# Substitutions at the interface of a minibinder and a heavy metal transporter

Target, from a heavy metal transporter of an Actinomycetes bacterium: MNTTTSFAIIGMTCGHCVSVVTRALTDLPGFVSVDVELVPGGPSPITLISQEPVASADFAKLIETLIDQEGYEVAWS

Starting minibinder, 81 residues: MIYRLYPFYKDKLSKDELEKIMEIVLNLSAEEAERILEENFGLKVKILKVKVTSDDFNSYLYFIKDENGELILMIEVTEEQ

Backbone model:
Amino acid sequence: MNTTTSFAIIGMTCGHCVSVVTRALTDLPGFVSVDVELVPGGPSPITLISQEPVASADFAKLIETLIDQEGYEVAWS
Amino acid sequence: MIYRLYPFYKDKLSKDELEKIMEIVLNLSAEEAERILEENFGLKVKILKVKVTSDDFNSYLYFIKDENGELILMIEVTEEQ
Repeated sequence: MNTTTSFAIIGMTCGHCVSVVTRALTDLPGFVSVDVELVPGGPSPITLISQEPVASADFAKLIETLIDQEGYEVAWS
Repeated sequence: MIYRLYPFYKDKLSKDELEKIMEIVLNLSAEEAERILEENFGLKVKILKVKVTSDDFNSYLYFIKDENGELILMIEVTEEQ
């Protein structure tokens, strides 16, 4: 069963930034796919599909940790 | 269409092998590609897909990881909108 998680990543400016961030996201447990709408310099909408069985709060914190480690910020919808 | 191939396994796969893997990944579903890579190349892989859209282009990223989770190859395909 797949779960959809929607948020935004603030601060991505180019395709290289997106490849770095999305590579990190592929390490999430249960990762299936991610769609990124790149909005340079602003909040870029993210739609993540995963088979994650853990509580949403734990998964959200993991997402924040991965994105913060790359130097960007998560904005929750 | 612009294709870019980013190998991560140093000296483990030849250029010919990487190009064949790219052709398989780009022409099949992830599940079909994973099956064929295992059956025909003996590679147990997971293929993870990313779609990137912007005002000027769409890009698709394919992360191919081995059974230990290590990145073998990334393929980037860019098309203009």

The site comprises a target helix, including Val18 to Asp27, and the neighbouring strand, Val32 to Glu37. The binder's second strand pairs with this strand, while side chains from its sheet cover the helix. All structures and binding effects described here are computed predictions, not experimental measurements.

## The paired strand and the end of the target helix

Trial 1 combines F8Y, L48F, K51E and L71Y. Binder Phe8 and Leu71 touch target Arg23, Leu48 meets Thr26 and Phe31, and Lys51 lies against Asp35. The variant is predicted to bind far worse than the starting design. Phe48 keeps its contacts and Tyr71 adds hydrogen bonds, but Tyr8 leaves Arg23 and binder Lys65 loses a bond to Thr26. Glu51 sits near the like-charged Asp35, a plausible but unisolated cause.

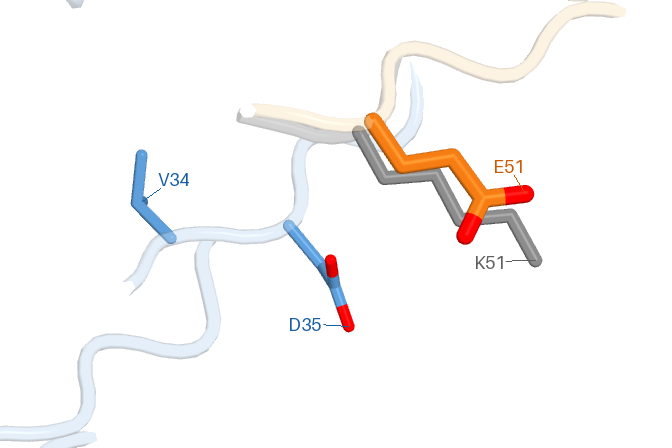
K51E beside target Val34 and Asp35, with the old side chain gray, the new one orange and target residues blue. Each close-up shows one of several predicted models, with close polar atoms joined by dashes; the discussion ignores those that don't recur across predictions.

Trial 2 makes K65T in the third strand, where the lysine hydrogen-bonds to target Thr26 and forms a salt bridge with Asp27. The prediction is a large loss in affinity. No reliable binding pose emerges, perhaps because short, neutral threonine cannot replace those interactions.

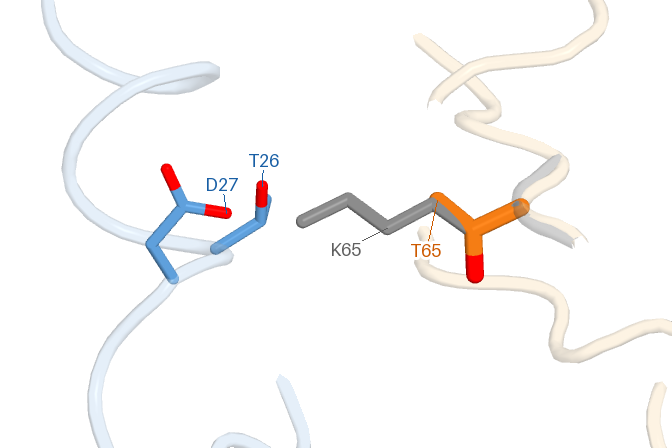
K65T overlaid on the earlier pose, with target Thr26 and Asp27.

Trial 3 tests K51M. Binder Lys51 contacts Asp35 while its backbone pairs with target Val34 and Val36. Per the model, the substitution probably lowers affinity sharply. Methionine preserves these contacts, which suggests that the positive charge near Asp35 matters.

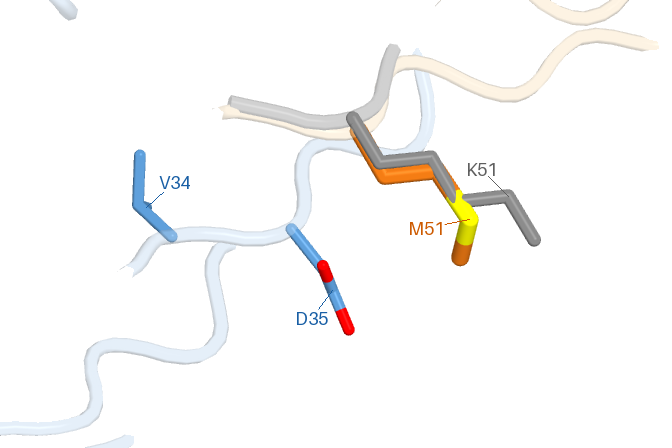
K51M beside target Val34 and Asp35.

Trial 4 applies L71V to a loop residue resting against target Arg23. Binding is expected to stay about the same. Valine still reaches the arginine, so the smaller side chain apparently suffices here. The starting design remains the best design so far.

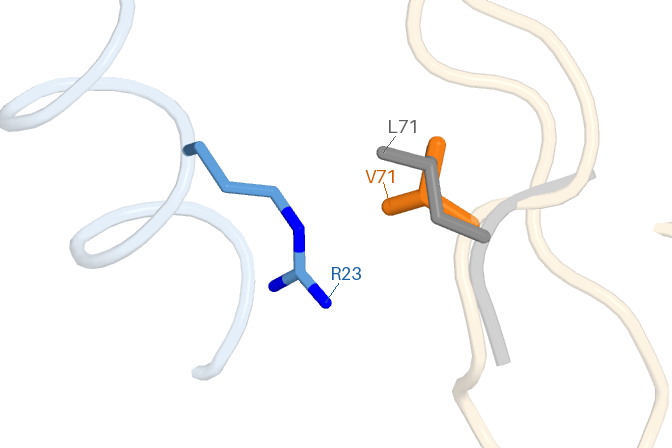
L71V beside target Arg23.

## The sheet face over the helix

Trial 5 introduces F63W in the third strand, where phenylalanine covers target Thr22, Arg23 and Thr26. Carrying it, the binder improves in predicted binding and becomes the best design so far. Tryptophan keeps Arg23 and Thr26 but loses Thr22. Its broader ring may cover the helix better, although the contacts alone do not explain the gain.

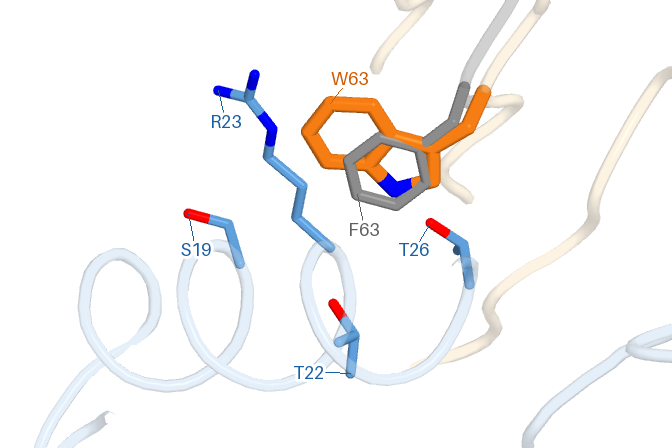
F63W with target Ser19, Thr22, Arg23 and Thr26.

Trial 6 makes V50L on the paired strand, where valine touches target Thr22 and Val34. This binder is predicted to hold the target far less well than the best design so far. Its placement becomes uncertain; the space between helix and strand may be too tight for leucine.

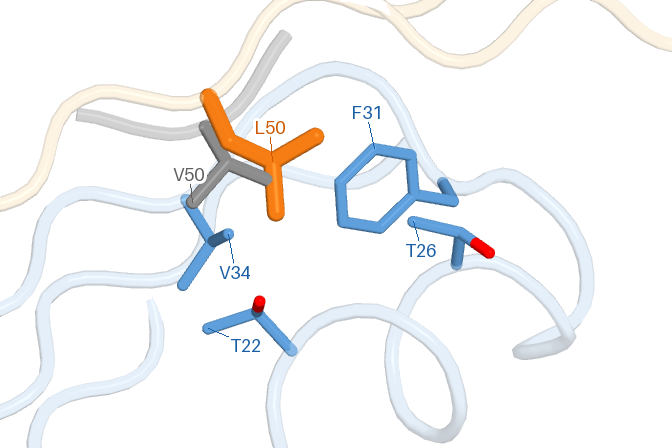
V50L with target Thr22, Thr26, Phe31 and Val34.

Trial 7 combines K49E, K51E, K65R and L71Y. Binder Lys49 and Lys51 pair with the target strand, Lys65 engages Thr26 and Asp27, and Leu71 touches Arg23. The computed result points to a large loss in affinity. Glu49 loses backbone pairing with Val32, and Glu51 again approaches Asp35. Arg65 keeps the salt bridge but drops a bond to Thr26. New hydrogen bonds from Tyr71 to Thr26 and Asp27 apparently cannot compensate.

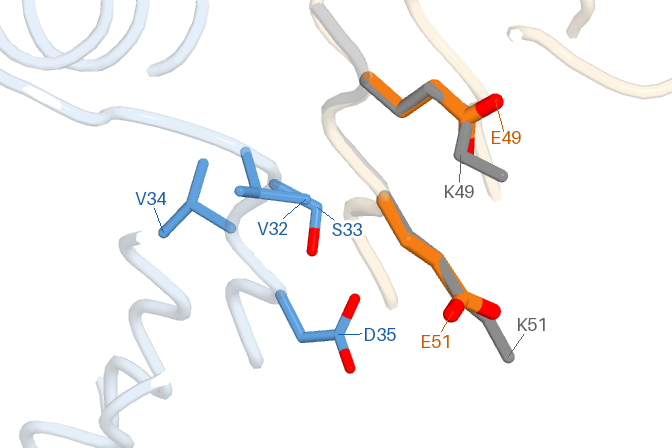
K51E and K49E along target Val32 to Asp35.

Trial 8 combines V50I, K51P, F57L and W63I. The original residues contact, respectively, target Thr22 and Val34, the strand around Asp35, Leu38, and Arg23 and Thr26. Per the model, the set probably lowers affinity greatly. No dependable complex is obtained. Proline lacks the amide hydrogen used in strand pairing, though any of the substitutions may contribute.

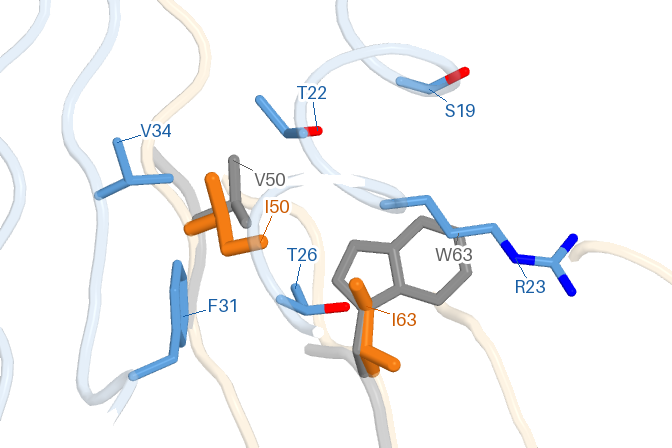
V50I and W63I overlaid on the earlier pose, near target Thr22, Arg23, Thr26 and Val34.

## Along the paired strand

Trial 9 tests V52A, shortening a side chain that meets target Val18. Binding is expected to weaken. Alanine only grazes Val18 and Val36, probably leaving this hydrophobic patch underfilled.

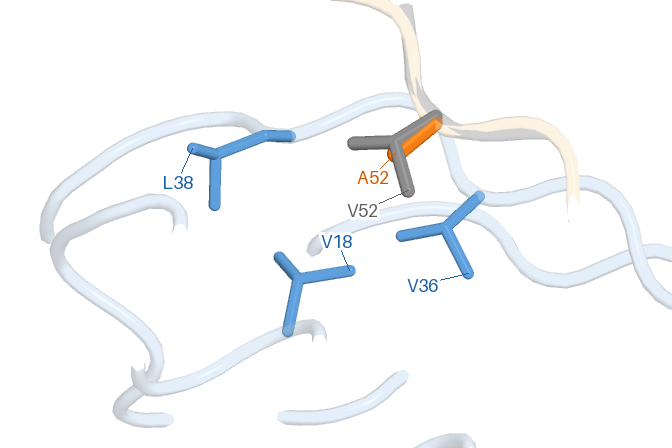
V52A with target Val18, Val36 and Leu38.

Trial 10 introduces T53R. The threonine pairs with target Val36 and Leu38 through its backbone and makes a further hydrogen bond to Val36. With arginine, predicted binding is essentially unchanged, and the substitution is not kept. Pairing persists, and a new salt bridge to Asp35 and contact with Glu37 may merely offset the loss of threonine's extra bond.

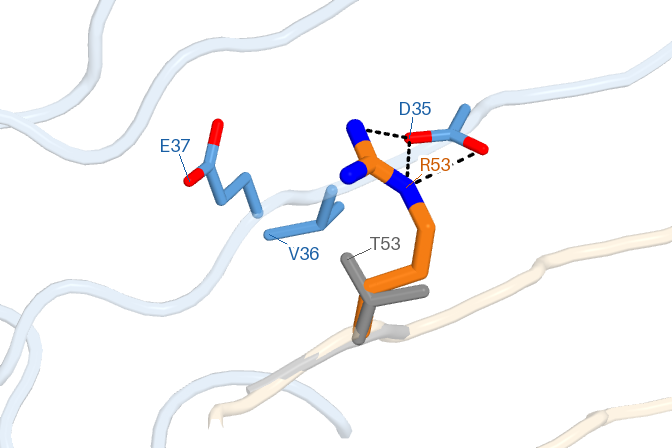
T53R with target Asp35, Val36 and Glu37.

Trial 11 combines V52I, F57D, L61Y and K65Y, at residues touching target Val18, Leu38, Ser19 and the Thr26–Asp27 pair, respectively. The variant is predicted to bind far worse than the best design so far. It cannot be placed with confidence. Losing Lys65, as in trial 2, and putting a charge beside nonpolar Leu38 are both plausible causes.

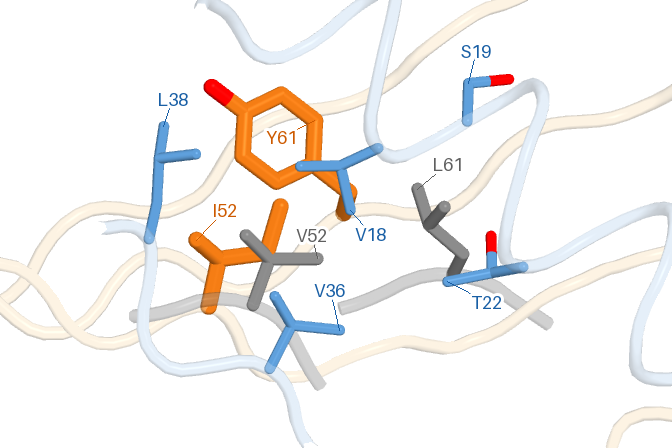
V52I and L61Y near target Val18, Ser19, Thr22 and Leu38.

Trial 12 joins F8V with V50I, K51P and F57L. Binder Phe8 only brushes Arg23, Val50 and Lys51 lie along the target strand, and Phe57 meets Leu38. The prediction is a steep fall in affinity. The bound arrangement is unresolved even with Trp63 retained, so suspicion falls on the substitutions shared with trial 8, particularly the proline.

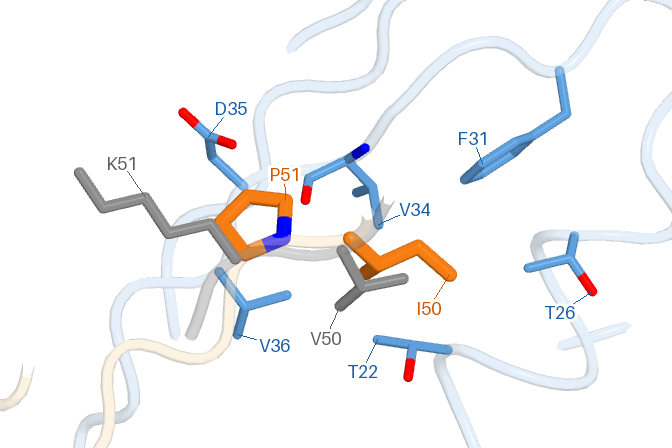
V50I and K51P overlaid on the earlier pose, near target Thr22 and Val34 to Val36.

Trial 13 makes L48M, where leucine lies against target Thr26 and Phe31. Per the model, this probably leaves affinity about the same. Methionine makes the same contacts, suggesting that either nonpolar chain fits. The best design so far still carries only F63W.

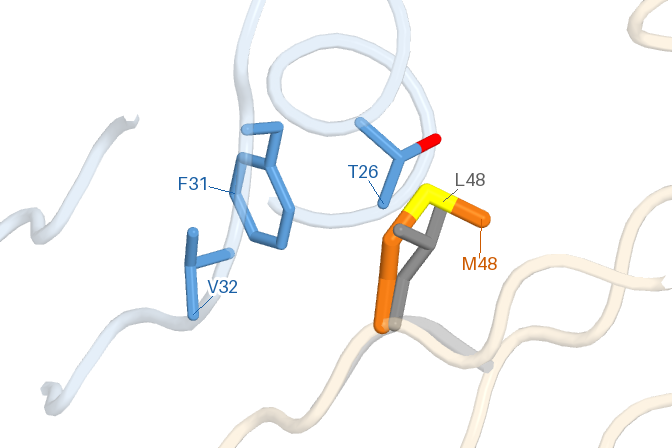
L48M with target Thr26, Phe31 and Val32.

Trial 14 combines A30V, L48M, K49E and K51R. Binder Ala30, in the second helix, has no stable target contact; Leu48 meets Thr26 and Phe31, and both lysines pair with the target strand. Binding is expected to strengthen, and all four substitutions are carried forward. Contacts at these positions are unchanged. Elsewhere, binder Trp63 gains contact with Ser19 and a hydrogen bond to Thr22, while Thr53 loses its extra bond to Val36. Arg51 preserves positive charge beside Asp35, which may help, but no single substitution can be credited.

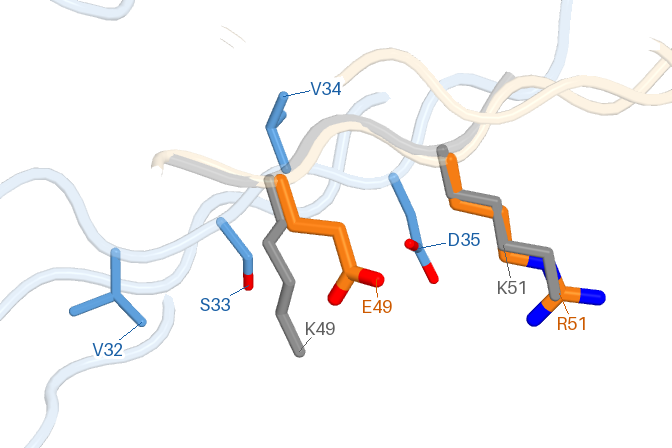
K51R and K49E along target Val32 to Asp35.

## The rim and centre of the interface

Trial 15 combines E49W, V52I, L71F and M74E. Binder Glu49 pairs with target Val32 and Val34, Val52 meets Val18, and Leu71 and Met74 lightly touch Arg23 and Ser19, respectively. Carrying these, the binder is impaired in predicted binding. Trp49 adds contact with Ser33, Ile52 keeps Val18 and Phe71 rests on Arg23, but Glu74 disengages. Target Arg23 gains a hydrogen bond from binder Tyr6 but also a like-charged neighbour, binder Arg4. The decline may reflect that repulsion, or the contacts lost from Trp63 to Ser19 and Thr22 and from binder Ser54 to Leu38.

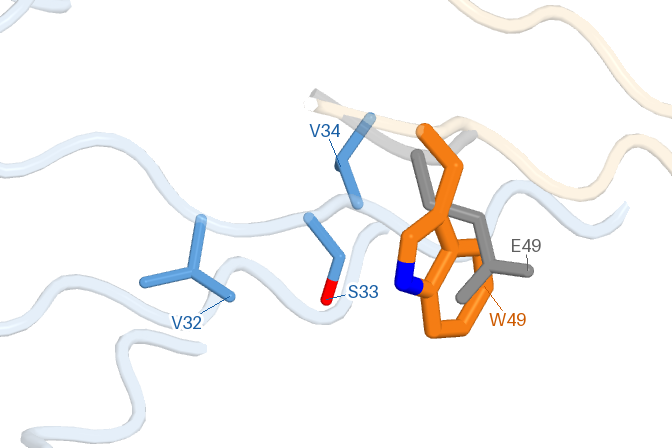
E49W with target Val32, Ser33 and Val34.

Trial 16 combines M48H, V50N, T53M and W63A. Binder Met48 touches target Thr26 and Phe31, Val50 meets Thr22 and Val34, Thr53 pairs with the strand, and Trp63 covers the helix. This variant is predicted to bind far worse than the best design so far. No convincing pose is found, plausibly because polar groups enter nonpolar positions while the large ring is removed.

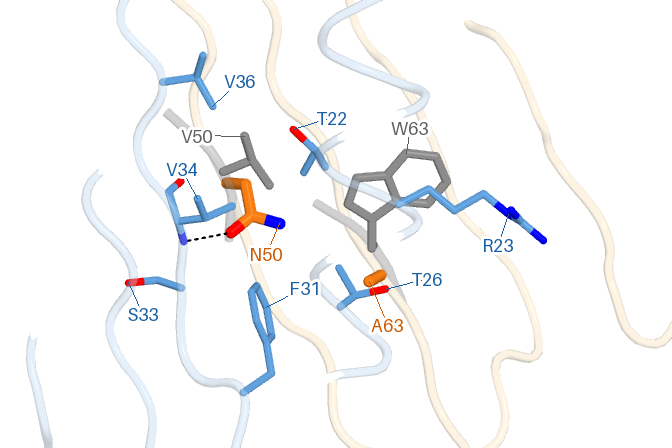
V50N and W63A near target Thr22, Arg23, Thr26 and Val34.

Trial 17 applies L71V to the present design, in which the leucine only skims target Arg23. The prediction is a loss in affinity, unlike in trial 4. Valine contacts Arg23 and binder Thr53 regains its bond to Val36, while Ser54 leaves Leu38. These shifts do not clearly explain the result, but the substitution's effect appears to depend on the surrounding sequence.

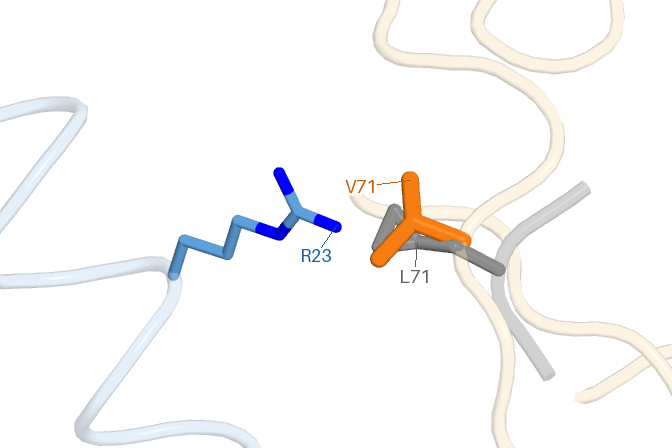
L71V beside target Arg23.

## The interface as a whole

The best design overall comes from trial 14. It carries A30V, L48M, K49E, K51R and F63W, has a confidently modelled interface, and is predicted to bind far better than the starting design.

Final sequence: MIYRLYPFYKDKLSKDELEKIMEIVLNLSVEEAERILEENFGLKVKIMEVRVTSDDFNSYLYWIKDENGELILMIEVTEEQ

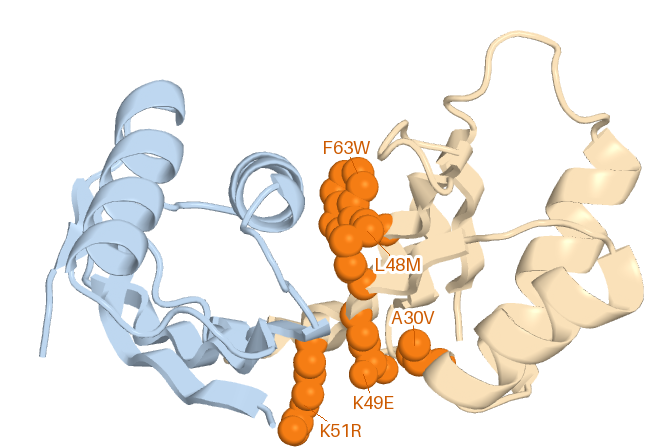
The final complex, with the target pale blue, the binder pale orange and side chains that differ from the start as orange spheres.

The predictions favor a binder whose residues 49, 51 and 53 pair through the backbone with target Val32 to Leu38. Position 51 does best with lysine or arginine beside Asp35, whereas 49 accepts glutamate and 53 tolerates arginine. The intervening side chains should be nonpolar: leucine or methionine at 48, and valine at 50 and 52. Over the target helix, the predictions favor tryptophan at 63 and lysine at 65, reaching Thr26 and Asp27. Phe57 against target Leu38 is worth retaining, although it is never varied alone.

Single substitutions argue against leucine at 50, methionine at 51, alanine at 52, threonine at 65 and, in the final sequence, valine at 71. Glutamate and proline at 51 also appear best avoided, on the weaker evidence of combined substitutions.